Improving a minibinder against a Synergistales single-strand binding protein

The target, a single-strand binding protein family member from Synergistales: MEDLTLKEKLGVNEVRVSGYLHFLSGESIKENRCGRYFQCSLRRDFIDINGEPRHDYLLMRTYDPQIEETLCSLEDGAPIYIEGEARSSLGSGKMYILIKSVTPLS

The starting design, a 77-residue minibinder: GREEYLRILEELKAGAPENASAFEVGLYKIRNGIITSAGDVLETVNDVEDDIPNPTPEQRALLERFKQELRELMAQQ

Predicted structure:
Amino acid sequence: MEDLTLKEKLGVNEVRVSGYLHFLSGESIKENRCGRYFQCSLRRDFIDINGEPRHDYLLMRTYDPQIEETLCSLEDGAPIYIEGEARSSLGSGKMYILIKSVTPLS
Amino acid sequence: GREEYLRILEELKAGAPENASAFEVGLYKIRNGIITSAGDVLETVNDVEDDIPNPTPEQRALLERFKQELRELMAQQ
């Protein structure tokens, strides 16, 4: 077992999540100081504490044209697996997943 | 500048749902100098636009003018 330094422990930011690709109803192509980005969401289904079926829609973003191409080649509702980082929009504090990789699951 | 960004965002916020936290966080960051560049303000605008699902024609016109102005400022870099 390797001991991690405080710096290494504080550097942990890994998201591994699957769900259904959900294209936003508004514009998905946006721009900020870092450049052009593509925004969509990941629908996750769950049963809430009251036993009722619910959906989460996890906001996702990529600045990588190849990841955008992969996402846009899929249909809305396609099952996918995402690896990425948890980030917060500087503009508003909204949380999003910065996508590192997308794996279609069908 | 900052005063104009704040004025426009406050106008948009007045027409938004009560729980539009992106407006509150964005205004706070701009007012306090945490956000200063046009590109970062544009990200605020993108985020608050998501909180206005059915903008009126006036709101849409204001959003589009604001975004275009910010894009032009970004291109001057």

The site on the target combines a charged stretch from Lys30 to Arg33, the strand residues Tyr37 and Arg61, and a loop of Leu90, Gly91 and Ser92 flanked by Ser89 and Lys94. The binder meets it mainly through helix 3. All structures and binding effects described here are computed, and none is measured. Each variant mutates the current lead, the best binder design so far.

1. Asn46 to Asp is paired with Arg71 to Val. Asn46, in helix 3, rests against target Lys30 and hydrogen-bonds to target Tyr37 and the Glu31 backbone; Arg71, in helix 4, grazes that glutamate. The variant is predicted to perform worse than the starting design. It has no reliable binding pose, but a new negative charge near target Glu31 may be unfavorable.

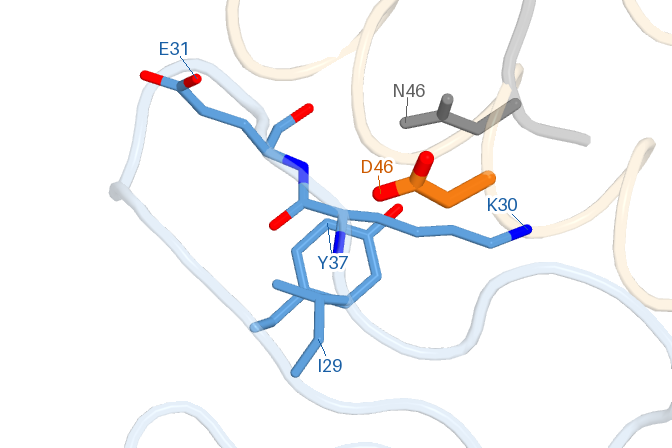
Asn46 to Asp, overlaid on the earlier pose, with the old side chain gray, the new one orange, and target Lys30, Glu31 and Tyr37 blue. Here and below, any dashes link polar atoms that lie close in one sampled model; the text goes by what most predictions agree on, which may be fewer bonds.

2. Asp47 to Glu lengthens a helix 3 residue that hydrogen-bonds to target Ser89, Ser92 and Lys94. Due to this mutation, the modelled interaction is undermined. No dependable pose emerges. Since the charge is unchanged, the extra methylene probably pushes the carboxylate out of register with the serines.

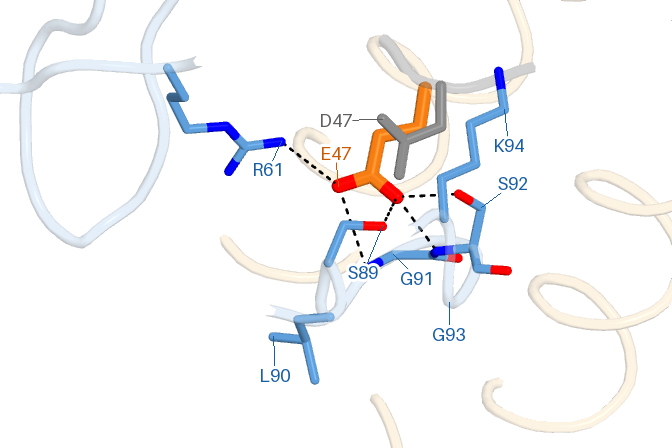
Asp47 to Glu beside target Ser89, Ser92 and Lys94.

3. Ala22 to Ser comes with Ile35 to Pro. Ala22, in helix 2, brushes target Ser92 and Lys94, while loop residue Ile35 lies against target Leu90 and Gly91. What the pair does to predicted binding is weaken it. The pose is uncertain; proline may reshape the loop and lose nonpolar contact, though the serine could also contribute.

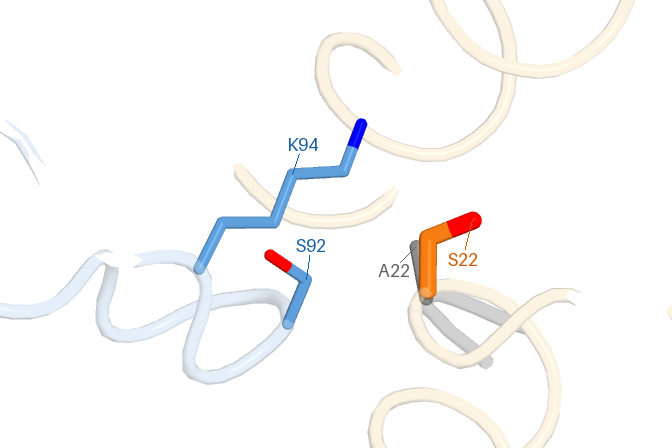
Ala22 to Ser near target Ser92 and Lys94.

4. Leu42 to Ile and Glu43 to Phe alter neighbors in helix 3. Leu42 touches target Glu31. Glu43 forms a salt bridge with target Arg61 and hydrogen bonds with target Asn32, Ser89 and the loop backbone. Relative to the current lead, the variant is expected to be a poorer binder. It cannot be placed confidently, plausibly because a phenyl ring supplies none of those polar bonds.

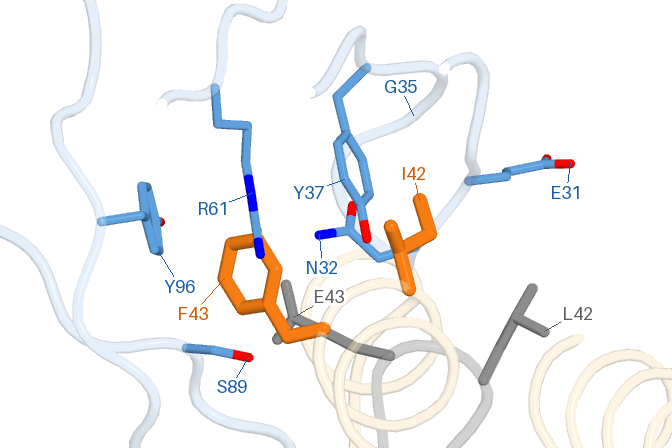
Glu43 to Phe and Leu42 to Ile, overlaid on the earlier pose, with target Glu31, Asn32 and Arg61.

5. Glu43 to Ala and Asp51 to Ser replace the helix 3 partners of target Arg61 and Lys94, respectively. Against the target, this variant is predicted to perform worse than the current lead. No clear pose results. At least one of these acids probably matters, but their effects are not separated.

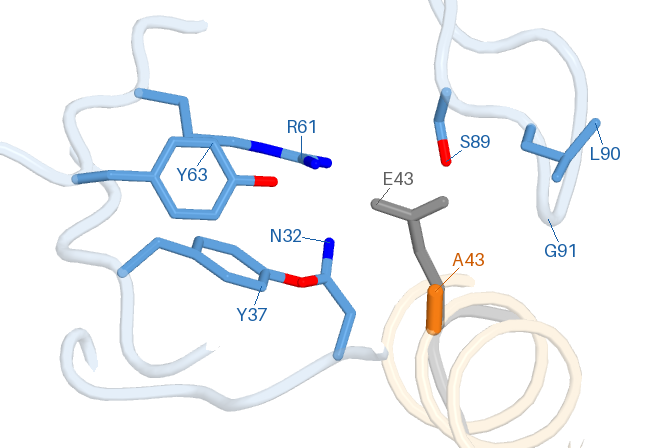
Glu43 to Ala, overlaid on the earlier pose, among target Asn32, Arg61 and Ser89.

6. Asn46 to Tyr changes only the residue contacting target Lys30, Glu31 and Tyr37. Due to this mutation, the computed interaction is reinforced, and the variant becomes the current lead. Tyrosine gives up the hydrogen bonds and stays against target Lys30. Its broad ring may cover the lysine's hydrocarbon stem better.

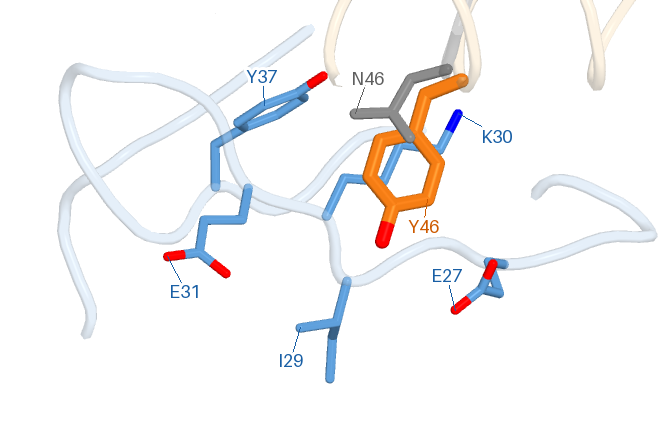
Asn46 to Tyr beside target Lys30, Glu31 and Tyr37.

7. Val25 to Thr accompanies Glu64 to Arg. Val25, in helix 2, touches target Ser92; Glu64, in helix 4, sits near the like-charged target Glu27. The pair leaves predicted binding about as it is, and is not kept. Threonine, shaped like valine, preserves the contact, while arginine finds no steady partner. The repulsion at position 64 therefore seems to cost little.

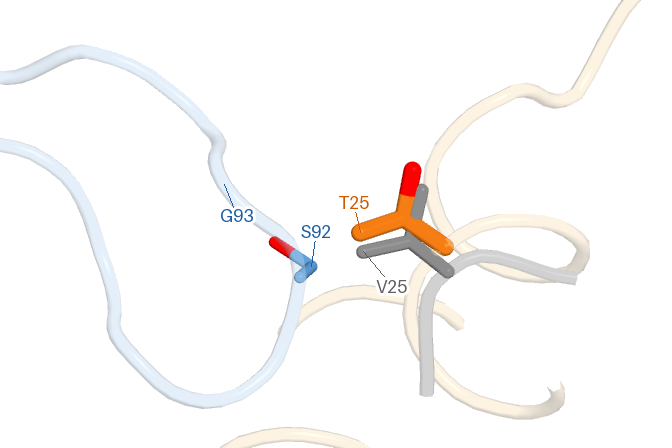
Val25 to Thr next to target Ser92 and Gly93.

8. Ser37 to Thr is combined with Asp40 to Ala. Loop residue Ser37 skims target Arg33; Asp40, in helix 3, forms a salt bridge with that arginine and touches target Leu90. Relative to the current lead, this makes a far poorer binder in the prediction. The pose is unresolved, and the missing carboxylate is the likelier cause.

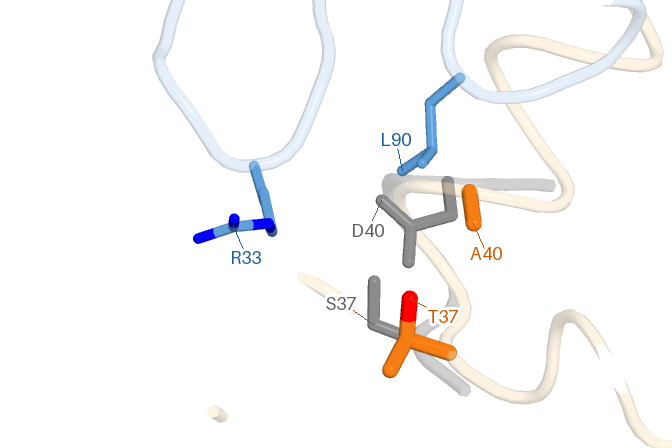
Asp40 to Ala and Ser37 to Thr with target Arg33 and Leu90.

9. Val25 to Ser and Asp51 to Trp change the residues that meet target Ser92 and Lys94, respectively. The variant is predicted to perform worse than the current lead. Ser25 hydrogen-bonds to the target Gly91 backbone as binder Thr44 loses its bond there, and binder Tyr46 reaches target Glu27. Trp51 lies against target Lys94, but these new contacts may not repay the lost salt bridge.

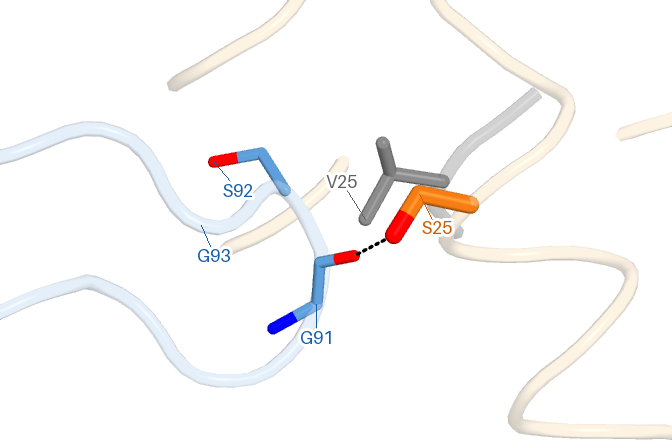
Val25 to Ser by target Gly91, Ser92 and Gly93.

10. Met74 to Arg puts a positive charge where helix 4 leans on target Glu31. The modelled interaction is essentially undisturbed, so methionine stays. Arginine keeps the contact, adding a salt bridge to target Glu31 and a hydrogen bond to the target Asn32 backbone. The cost of desolvating and ordering it may cancel those gains.

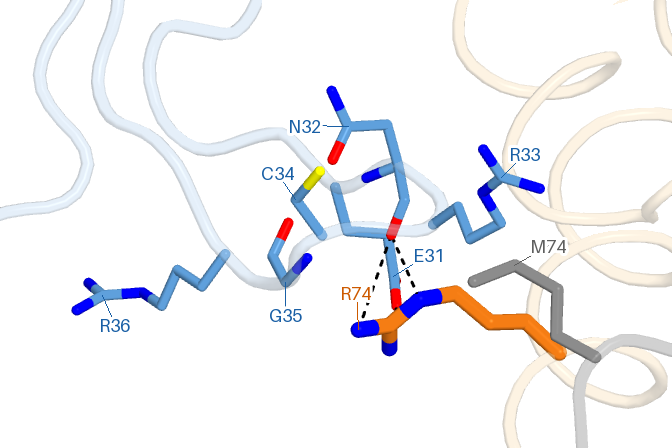
Met74 to Arg alongside target Glu31 and Asn32.

11. Ala22 to Lys and Val25 to Lys both fall in helix 2, where Ala22 now has no steady partner and Val25 touches target Ser92. What the pair does to predicted binding is strengthen it, and both are carried forward. Lys22 makes no lasting contact, and Lys25 only brushes target Gly91 and Ser92. However, binder Lys29 gains a hydrogen bond to the target Gly91 backbone while binder Thr44 loses one, and binder Ile34 meets target Leu90. The benefit may be indirect, through a reseating against the loop.

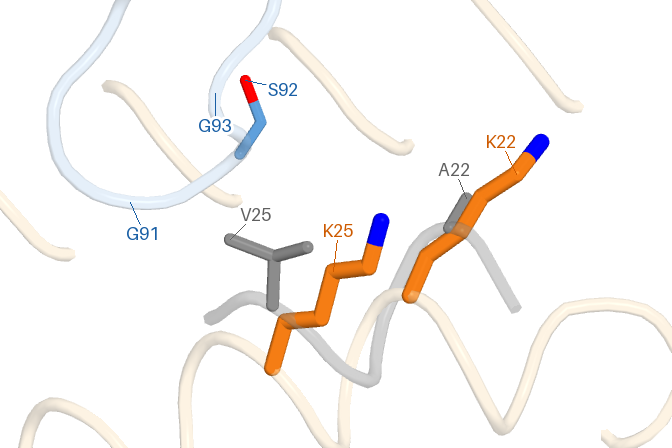
Val25 to Lys and Ala22 to Lys near target Gly91 and Ser92.

12. Gly39 to Lys adds a long side chain where helix 3 grazes target Glu31, Asn32 and Arg33. Relative to the current lead, it makes a much poorer predicted binder. Lysine contacts all three, forming a salt bridge with the glutamate, and hydrogen bonds appear elsewhere. Yet binder Lys29 and Ile34 lose their new loop contacts, so the added bulk may shift the binder unfavorably.

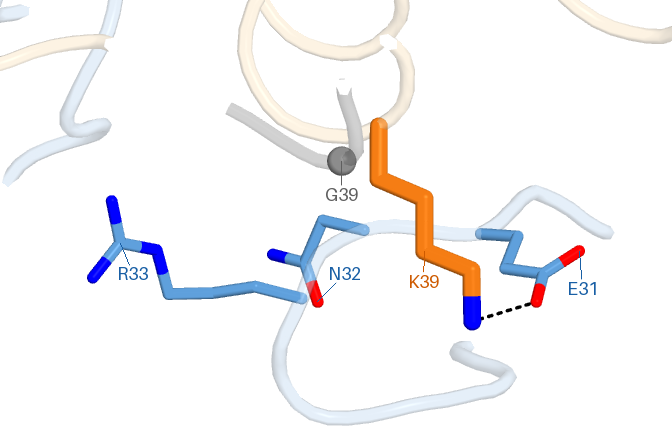
Gly39 to Lys with target Glu31, Asn32 and Arg33.

13. Ser37 to Lys comes with Glu49 to Gln. Ser37 lightly touches target Arg33, and Glu49, in helix 3, lies near target Glu27. The variant is predicted to perform better than the current lead, and replaces it. Lys37 remains peripheral, whereas Gln49 exchanges repulsion for a hydrogen bond to target Glu27, the likelier source of the gain. Binder Gly26 also gains a backbone hydrogen bond with target Gly91. The loop contacts lost in variant 12 disappear here too, so their loss alone cannot explain that result.

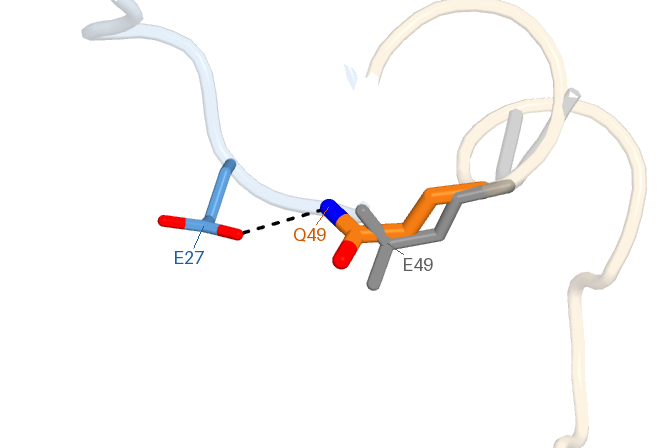
Glu49 to Gln beside target Glu27.

14. Gly26 to Ser is paired with Ile35 to Leu. Gly26, in helix 2, bonds backbone to backbone with target Gly91, and Ile35 rests on target Leu90. Due to these mutations, the computed interaction is severely undermined. No trustworthy pose remains; serine may crowd the close backbone approach, or leucine's different branching may fit poorly.

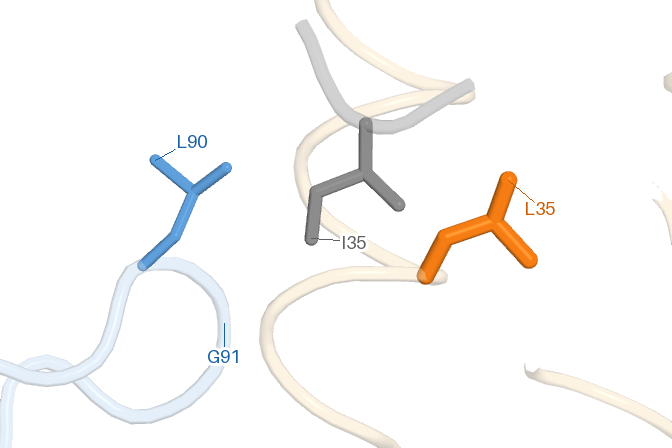
Ile35 to Leu, overlaid on the earlier pose, by target Leu90 and Gly91.

15. Lys29 to Arg accompanies Glu43 to Gln. Lys29, in helix 2, hydrogen-bonds to the target Leu90 backbone, while Glu43 engages target Arg61, Asn32 and Ser89. What the pair does to predicted binding is weaken it greatly. The pose is undetermined. Every replacement tried at position 43 removes its charge and fares worse, which points to the salt bridge, although each comes with a second mutation.

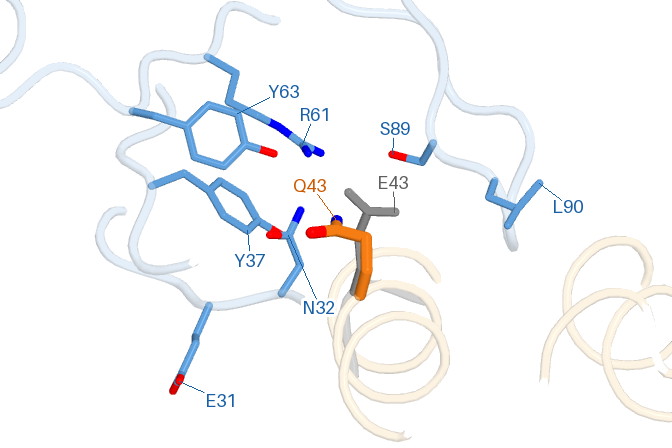
Glu43 to Gln, overlaid on the earlier pose, among target Asn32, Arg61 and Ser89.

16. Tyr46 to Asp and Met74 to Arg change the residues lying against target Lys30 and Glu31, respectively. Relative to the current lead, the variant is expected to be a far poorer binder. It has no reliable pose. Since Met74 to Arg alone is neutral in an earlier lead, aspartate is the probable cause, removing the ring and placing an acid near target Glu27 and Glu31.

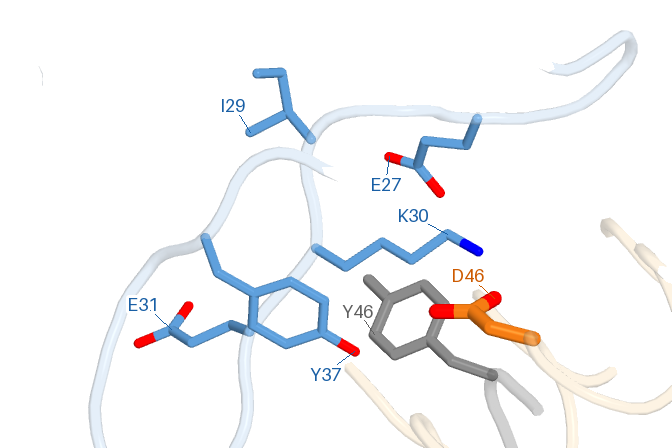
Tyr46 to Asp with target Glu27, Lys30 and Glu31.

The best design overall is variant 13, predicted to bind far better than the start, with a confidently modelled interface. It carries Ala22 to Lys, Val25 to Lys, Ser37 to Lys, Asn46 to Tyr and Glu49 to Gln.

Its sequence: GREEYLRILEELKAGAPENASKFEKGLYKIRNGIITKAGDVLETVYDVQDDIPNPTPEQRALLERFKQELRELMAQQ

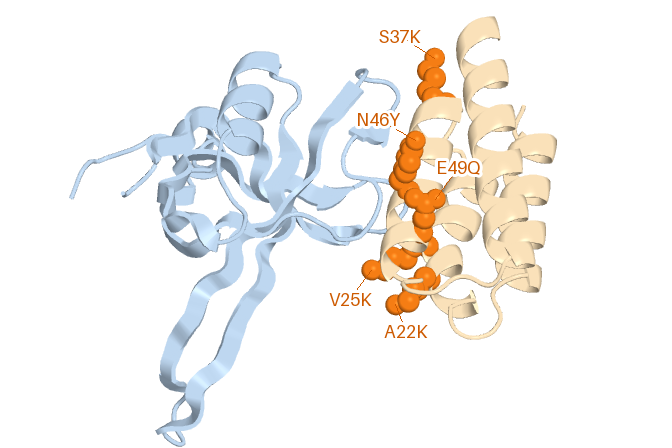
The final complex, with the target pale blue, the binder pale orange and the side chains that differ from the start as orange spheres.

For this target, the predictions favor an acidic face on helix 3: binder Asp40, Glu43, Asp50 and Asp51 pair with target Arg33, Arg61, Lys30 and Lys94, respectively, and the short Asp47 fits target Ser89 and Ser92. Near the target's own acids, they prefer neutral binder residues, with tyrosine at 46 and probably glutamine at 49. Around target Leu90 and Gly91, they support keeping binder Gly26, Lys29 and Ile35, with lysines together at 22 and 25. They argue against bulk at binder position 39, a longer acid at 47, an acid at 46, and loss of charge at 40, 43 or 51, though only the first two are tested alone. An added salt bridge does not by itself ensure better predicted binding.